Substitutions in a nanobody against a CdiI immunity protein

The target is a CdiI immunity protein domain-containing protein from Catenulispora sp., possibly just one domain of it: MNDTLSKFIGLYLRYELADDYIGNDRTAKAFDDANDGALKAGFEHLLATRELTREAYLELTDVEFPTEDALYEYLQAAYSYMYEGSGTWPALPADI

The starting binder is a 121-residue nanobody: QVQLVESGGGLVQAGDSLRLSCAASGLGDGPLFMGWFRQAPGREREFVASIARSGITFYGTDSVKGRFAISRDNAKNTMYLQMNSLKPEDTAVYYCAALARVRPGTLTLYWGQGTQVTVSS

Folding the sequences together gives this model.
């Protein structure tokens, strides 16, 4: 996983900040403008390879997903919000 | 109907080069991600290299990055993997993969059938 993507996930998808998503499209653009598109490309790579495990994601974010599929549904929806103009940021998993 | 067609595999000697091609069709305006994975006997499938529509590239290991070069022709939805200085450890079935949206709200990873690369010592 590239360093630009790791930084974004650890800074903006942390448990404390994930629901404060307004402006994440502009933040993603700022990251990509500063890093030659590395955030967008890194997300696309991650969605294709699924190289980030639930456990590694938990370490970066303090967010625990019940399955790998749930994590990647969340990440796909976040990508769509930031890059495809989706009006719906994905919800964090409910506490059980 | 999504199709990924690989070509360019074969049997070569250590130190030789091969060029793999993957042509994608049925993916509309083209895939967001195109990449190569490989699977050696008794091992899990592993990532080799990928290229975004923007031209940004990723490589699975430093050894691959120093020897392999990926490129993409967006007009043809075709990608190429130039493999130089091949080693017996590169022996595997190489799979083309493409990430694309087929139905609303879903990105799906599509796979080719694979092409064998065999490197003799």
């Amino acid at each position: 996983m590239n360093d630009t993507l790791s930084k974004f996930i650890g800074l903006y998808l942390r448990y404390e900040l994930a629901d404060d998503y307004i402006g994440n499209d502009r933040t993603a653009k700022a990251f990509d403008d500063a890093n030659d598109g590395a955030l967008k490309a890194g997300f696309e790579h991650l969605l294709a390879t699924r190289e980030l495990t639930r456990e590694a994601y938990l370490e970066l974010t303090d967010v625990e997903f019940p399955t790998e599929d749930a994590l990647y549904e969340y990440l796909q929806a976040a990508y769509s919000y930031m890059y495809e103009g989706s009006g719906t940021w994905p919800a964090l998993p409910a506490d059980i | 109907q999504v199709q990924l067609v690989e070509s360019g595999g074969g049997l070569v000697q250590a130190g030789d080069s091969l060029r793999l091609s993957c042509a994608a069709s049925g993916l509309g305006d083209g895939p967001l991600f195109m990449g190569w994975f490989r699977q050696a006997p008794g091992r899990e499938r592993e990532f080799v290299a990928s290229i975004a529509r923007s031209g940004i590239t990723f490589y699975g290991t430093d050894s691959v990055k120093g020897r392999f070069a990926i490129s993409r022709d967006n007009a043809k939805n075709t990608m190429y993997l130039q493999m130089n200085s091949l080693k017996p450890e590169d022996t595997a079935v190489y799979y083309c993969a493409a990430l694309a949206r087929v139905r609303p709200g879903t990105l799906t990873l599509y796979w080719g059938q694979g092409t064998q690369v065999t490197v003799s010592s």

Residues are numbered sequentially along each chain, not by an antibody scheme. Every structure and every effect on binding described here comes from computation, not experiment.

The site is mostly helical. One stretch of the target presents Ala41, Glu44, His45, Ala48 and Thr49, which face the binder's CDR1, CDR2 and nearby framework. A second presents Gln76, Tyr79 and Glu84 to CDR3. Each mutant is built on and compared with the baseline, the best design so far.

We begin with L32I+S50D. In the binder, Leu32 of CDR1 rests against target Glu44, and Ser50 of CDR2 hydrogen-bonds to target His45. In our computational screen, the pair is predicted to weaken binding greatly. No reliable pose emerges. Branching near the backbone at 32 or burying a charge at 50 could each be responsible.

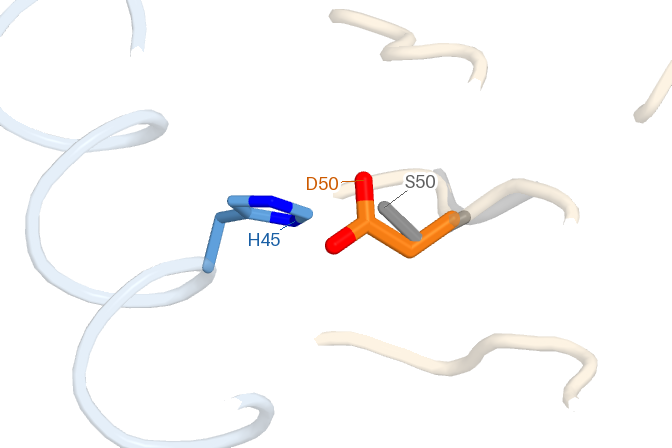
S50D near target His45, overlaid on the earlier pose, with the old side chain gray, the new one orange and target residues blue. These views use one predicted model apiece and draw its polar contacts as dashes; the text counts only contacts that most of the models share.

L107V shortens a CDR3 leucine that lies against target Gln76 and Tyr79 and hydrogen-bonds to Gln76 through its backbone. With L107V, the binder is expected to bind far less tightly. The model cannot place it with confidence. Valine is still hydrophobic, so its shorter reach or its branching at the beta carbon is the likely problem.

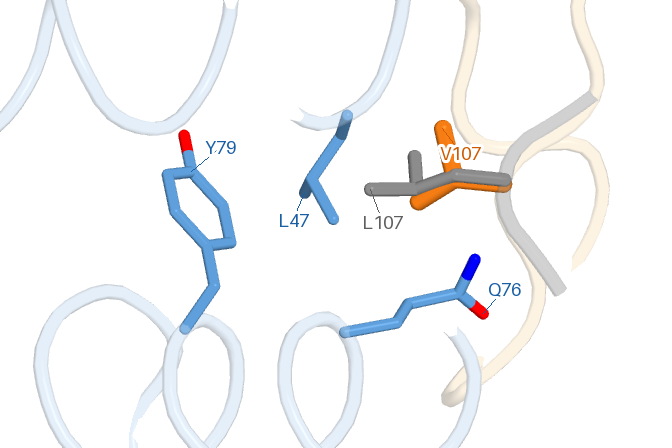
L107V overlaid on the earlier pose, with target Leu47, Gln76 and Tyr79.

F33N+I56F changes the binder's Phe33, which covers target Glu44, His45 and Ala48, and Ile56, which sits on target Gly37, Ala38 and Ala41. Incorporating both is predicted to reduce affinity sharply. The binding geometry becomes uncertain. Asparagine gives up nonpolar surface, while phenylalanine may crowd the helix, and this mutant cannot separate the two effects.

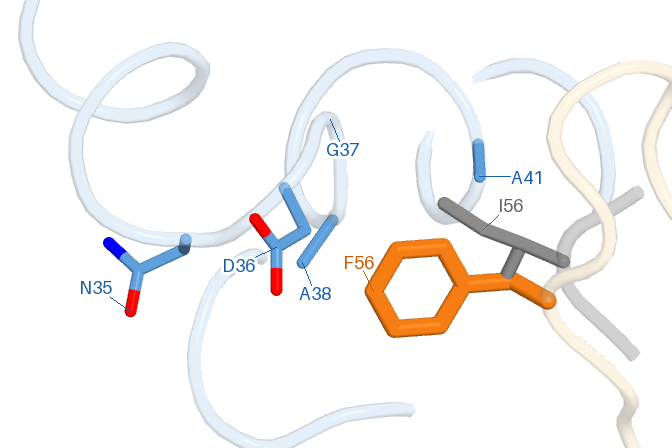
I56F with target Asn35, Asp36, Gly37, Ala38 and Ala41.

F33L+R53S replaces the same phenylalanine, along with Arg53 of CDR2, which has no stable partner on the target. The screen predicts stronger binding, and this mutant becomes the baseline. Leu33 keeps target Glu44 and His45 but lets go of Ala48, and Ser53 forms a backbone hydrogen bond to Glu44. The binder's Phe58 leaves target Asn2. A smaller hydrophobic residue at 33 may settle better against the helix, though the new bond could also contribute.

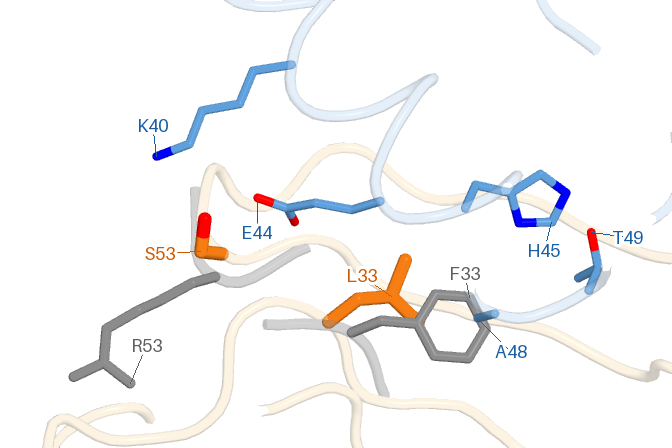
F33L+R53S with target Lys40, Glu44, His45, Ala48 and Thr49.

T106L alters a CDR3 threonine that only grazes target Gln76. With T106L, the binder is expected to bind more tightly, so the substitution joins the baseline. Leu106 merely brushes target Gln76 and Ser80, too little to explain the gain. An effect on the loop's shape is possible.

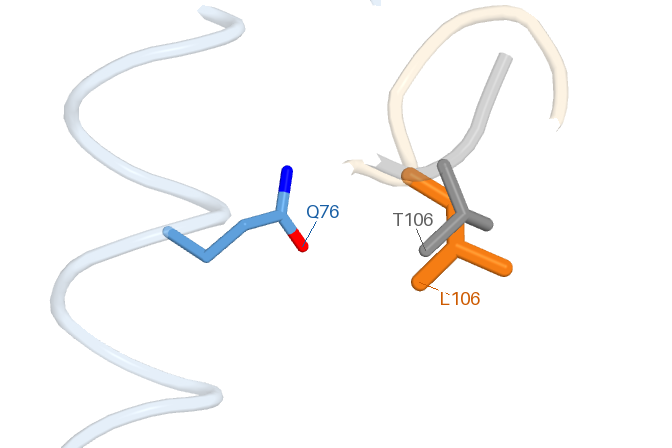
T106L with target Gln76.

L33D puts an acid in place of the binder leucine lying on target Glu44 and His45. Incorporating it is predicted to lower affinity severely. No dependable complex is obtained. Aspartate probably suffers twice, by removing hydrophobic cover and by bringing a negative charge close to Glu44.

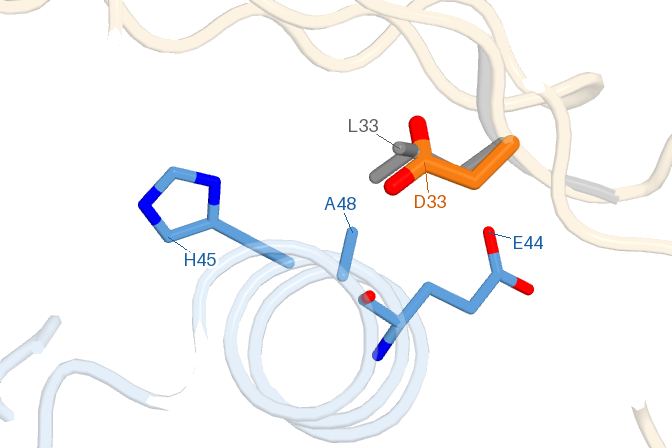
L33D overlaid on the earlier pose, with target Glu44, His45 and Ala48.

G30S+L33N replaces that leucine with a neutral amide and also changes the binder's Gly30, which makes no lasting target contact. In the screen, binding is predicted to weaken greatly. Ser30 stays unengaged, while Asn33 touches target Glu44 and Ala48 but not His45. The binder's Ser53 also loses its backbone bond to Glu44. Polarity at 33 is a plausible cause, although losing glycine's flexibility may matter too.

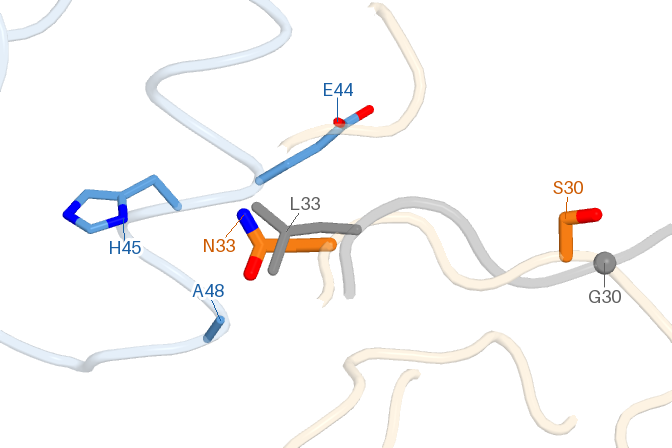
G30S+L33N with target Glu44, His45 and Ala48.

S53R restores the original arginine where the baseline's serine now hydrogen-bonds to target Glu44 through both backbone and side chain. With S53R, the binder is expected to bind about as tightly, and Ser53 is retained. Arg53 finds no steady partner. Elsewhere the binder's Phe58 gains target Asn2 and Gly42, while its Leu99 loses target Leu47. The serine's bonds thus seem dispensable, which suggests that F33L supplied most of the earlier gain.

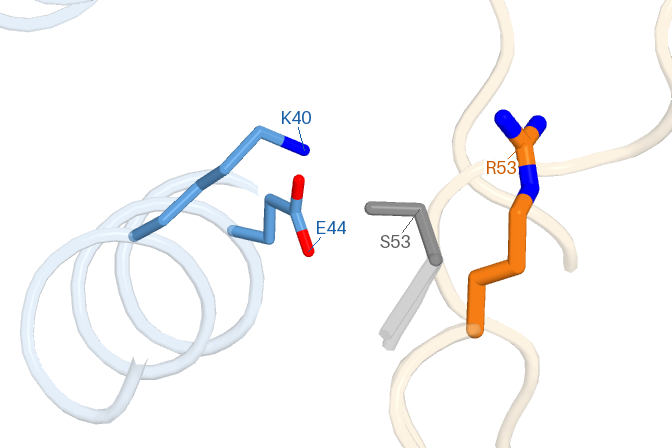
S53R with target Lys40 and Glu44.

L32T changes a CDR1 leucine that, in this baseline, leans on target Tyr79. Incorporating L32T is predicted to reduce affinity. Thr32 contacts target Glu44 instead. A short, polar side chain probably cannot replace leucine's packing against the aromatic ring.

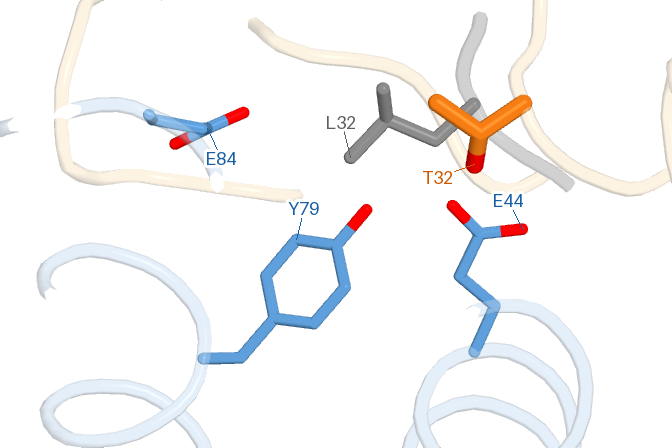
L32T with target Glu44, Tyr79 and Glu84.

L99I+R101G alters CDR3, where Leu99 nestles against target Glu44 and Leu47, and Arg101 both touches target Glu84 and forms a salt bridge with it. The screen predicts much weaker binding. The mutant has no trustworthy pose. Glycine removes the charge pair and may loosen the loop, but isoleucine's different shape could share the blame.

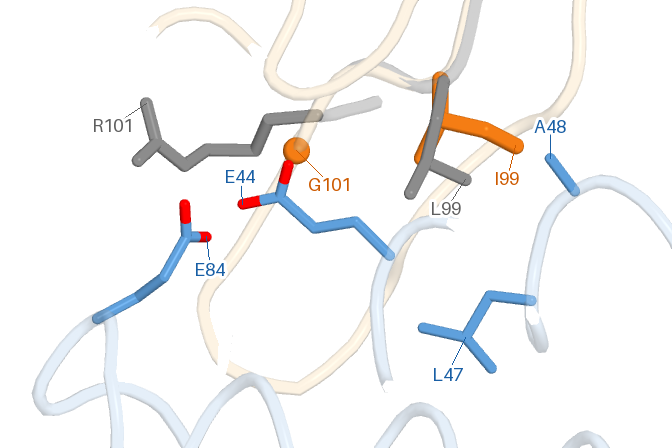
L99I+R101G overlaid on the earlier pose, with target Glu44, Leu47, Ala48 and Glu84.

L107M returns to the binder leucine on target Gln76 and Tyr79. With L107M, binding is expected to be about as tight, and the baseline keeps leucine. Met107 holds both contacts, makes a backbone hydrogen bond to Gln76 and extends to target Leu47. Set beside the valine result, this suggests that the position needs a hydrophobic side chain with reach and no beta branch.

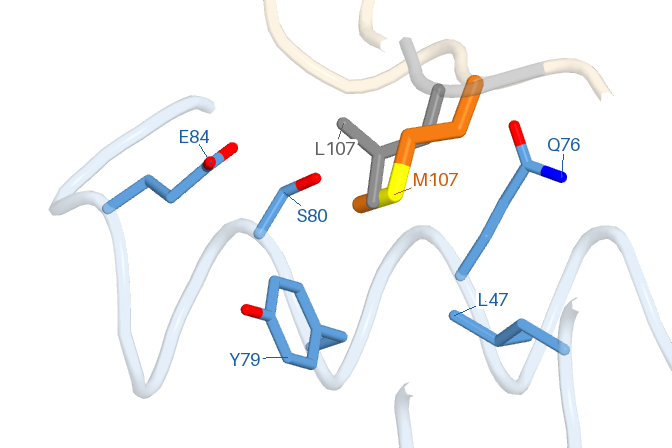
L107M with target Leu47, Gln76, Tyr79, Ser80 and Glu84.

A52F+L109F enlarges the binder's Ala52, which meets target Ala41, and Leu109, which meets target Ala48. Incorporating these rings is predicted to cut affinity drastically. The model finds no convincing arrangement. Packing against alanine brings a residue close to the helix backbone, so either ring may lack room, especially the one replacing little Ala52.

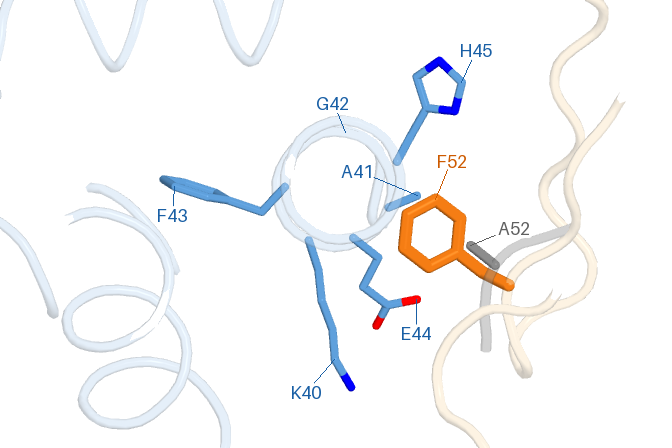
A52F overlaid on the earlier pose, with target Lys40, Ala41, Gly42, Phe43, Glu44 and His45.

F58Q replaces the CDR2 ring that spans target Ala41 and His45. In the screen, it is predicted to weaken binding greatly. The binder's placement is no longer well defined. A flexible, polar glutamine is probably a poor substitute for a broad nonpolar face over alanine and histidine.

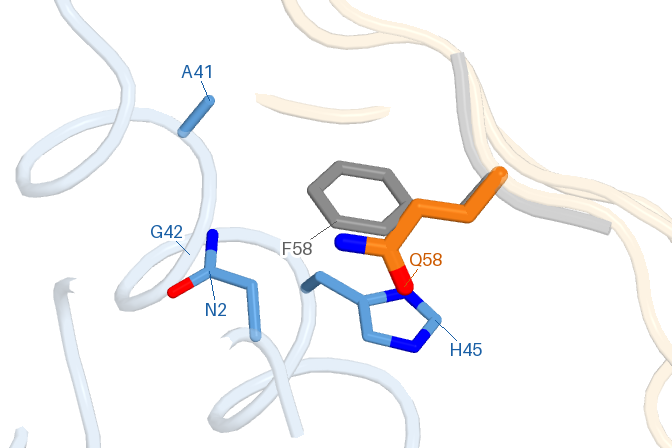
F58Q overlaid on the earlier pose, with target Asn2, Ala41, Gly42 and His45.

P31V+P104I exchanges the binder's Pro31, which has no consistent target contact, and Pro104, which just skims target Ser86. With this pair, the binder is expected to bind more tightly, and both substitutions enter the baseline. Val31 remains free of the target, Ile104 rests properly on Ser86, and the binder's Ile56 regains target Gly37. The added packing may help, as may freeing either loop from proline's constraint. Neither substitution is tested alone.

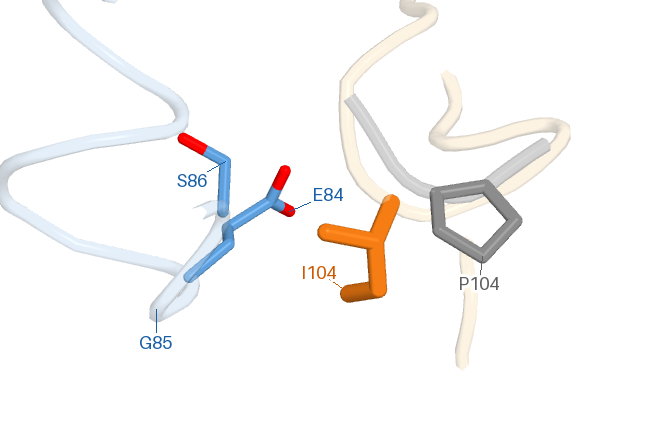
P104I with target Glu84, Gly85 and Ser86.

L32P+S53N changes the binder's Leu32, now touching both target Glu44 and Tyr79, and Ser53, hydrogen-bonded to Glu44. Incorporating the pair is predicted to reduce affinity sharply. Pro32 keeps only Glu44, and Asn53 has no stable contact. In CDR3, Ile104 leaves target Ser86 and Gly105 loses its backbone bond to target Gln76, despite small gains for CDR2. Since position 53 tolerated arginine, proline is the likelier cause.

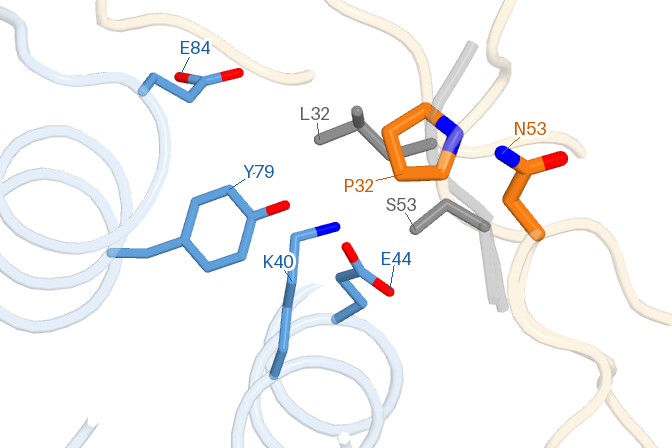
L32P+S53N with target Lys40, Glu44, Tyr79 and Glu84.

L32V+L109I puts beta-branched residues in place of the binder's Leu32, on target Glu44 and Tyr79, and Leu109, on target Ala48. The screen predicts weaker binding. Ile109 still meets Ala48, but Val32 no longer reaches Tyr79. The binder's Ser53 and Gly105 lose their hydrogen bonds, while its Phe58 and Leu99 pick up target Asn2 and Ala48, respectively. Losing Tyr79 echoes the threonine and proline mutants and points to length at 32, though L109I may contribute.

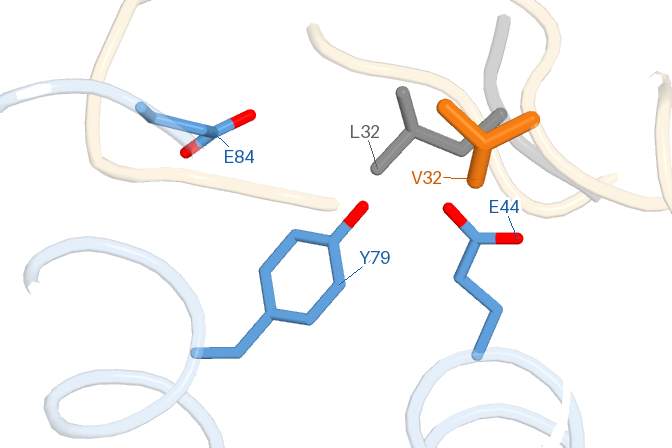
L32V with target Glu44, Tyr79 and Glu84.

L33T places a small hydroxyl-bearing residue where the binder's leucine covers target Glu44 and His45. With L33T, the binder is expected to bind less tightly. Thr33 touches and hydrogen-bonds to Glu44 but gives up His45. The new bond apparently does not repay the lost nonpolar packing, in line with the other polar residues tried here.

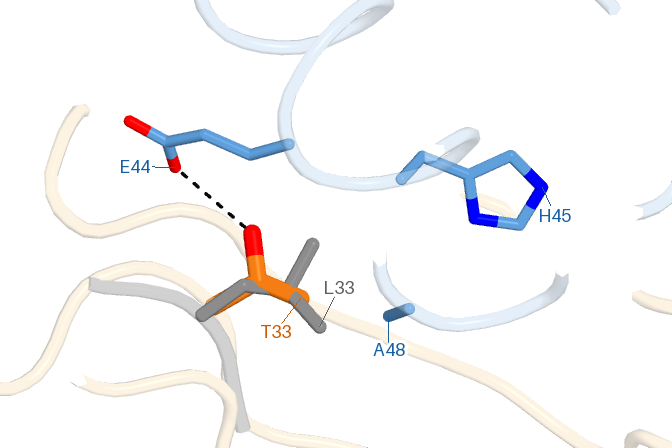
L33T with target Glu44, His45 and Ala48.

G105K adds a long, charged side chain to the CDR3 glycine whose backbone hydrogen-bonds to target Gln76. Incorporating G105K is predicted to lower affinity severely. Lys105 lies against target Ser86, and the bond to Gln76 is gone. Glycine probably allows a close approach or a backbone turn that lysine cannot match.

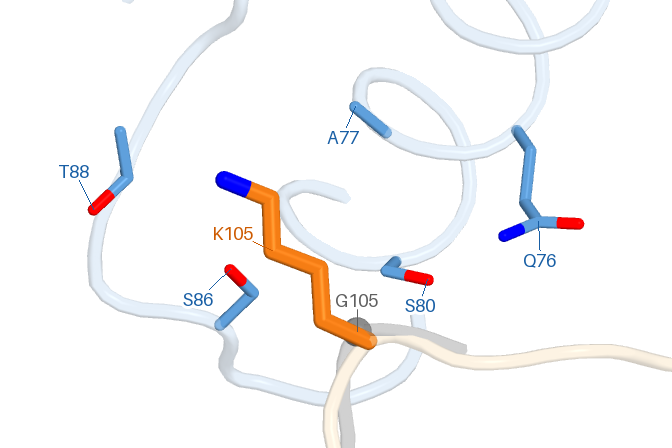
G105K with target Gln76, Ala77, Ser80, Ser86 and Thr88.

F58T+I104Y replaces the binder's Phe58, on target Ala41 and His45, and Ile104, on target Ser86. In the screen, the pair is predicted to weaken binding greatly. No credible pose results. Given the glutamine mutant, losing the ring at 58 may be enough to explain this, so tyrosine at 104 cannot be judged separately.

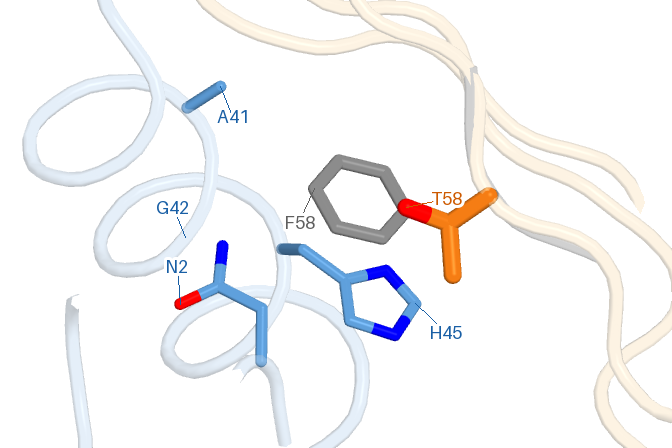
F58T overlaid on the earlier pose, with target Asn2, Ala41, Gly42 and His45.

The best design overall carries P31V+F33L+R53S+P104I+T106L. It has a confidently modelled interface and is predicted to bind far better than the starting nanobody.

Its sequence is: QVQLVESGGGLVQAGDSLRLSCAASGLGDGVLLMGWFRQAPGREREFVASIASSGITFYGTDSVKGRFAISRDNAKNTMYLQMNSLKPEDTAVYYCAALARVRIGLLTLYWGQGTQVTVSS

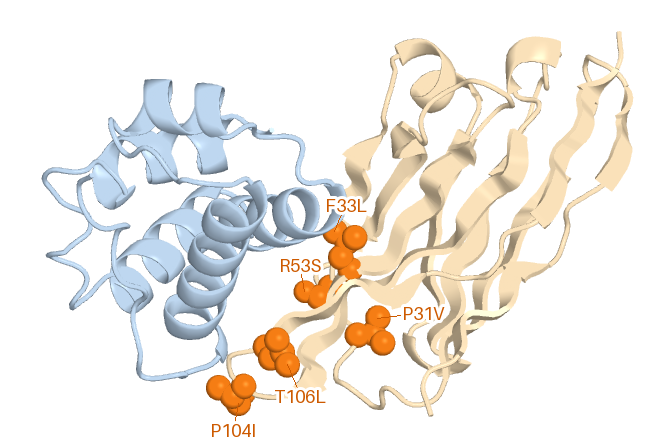
The whole final complex, with the target pale blue, the binder pale orange and the side chains that differ from the start as orange spheres.

For this target, the predictions favor nonpolar side chains of well-matched size along the helices. In the binder, that means leucine at 33 over target Glu44 and His45, phenylalanine at 58 over Ala41 and His45, leucine at 32 reaching Tyr79, and leucine or methionine at 107 against Gln76 and Tyr79. Glycine is favored at 105, where its backbone bonds to target Gln76. Leucine at 106 helps for unclear reasons, and Val31 with Ile104 helps as a pair, whereas position 53 accepts serine or arginine.

The binder's Ser50, Ala52, Ile56, Leu99, Leu109 and salt-bridging Arg101 are sensible to keep, though each is changed only alongside another residue. Its framework Phe37 and Phe47 also touch the target but are untested. The predictions argue against polar or acidic residues at 33, polar replacements for the ring at 58, short side chains at 32 and 107, and lysine at 105. More tentatively, they discourage new aromatic bulk facing the target's helical alanines.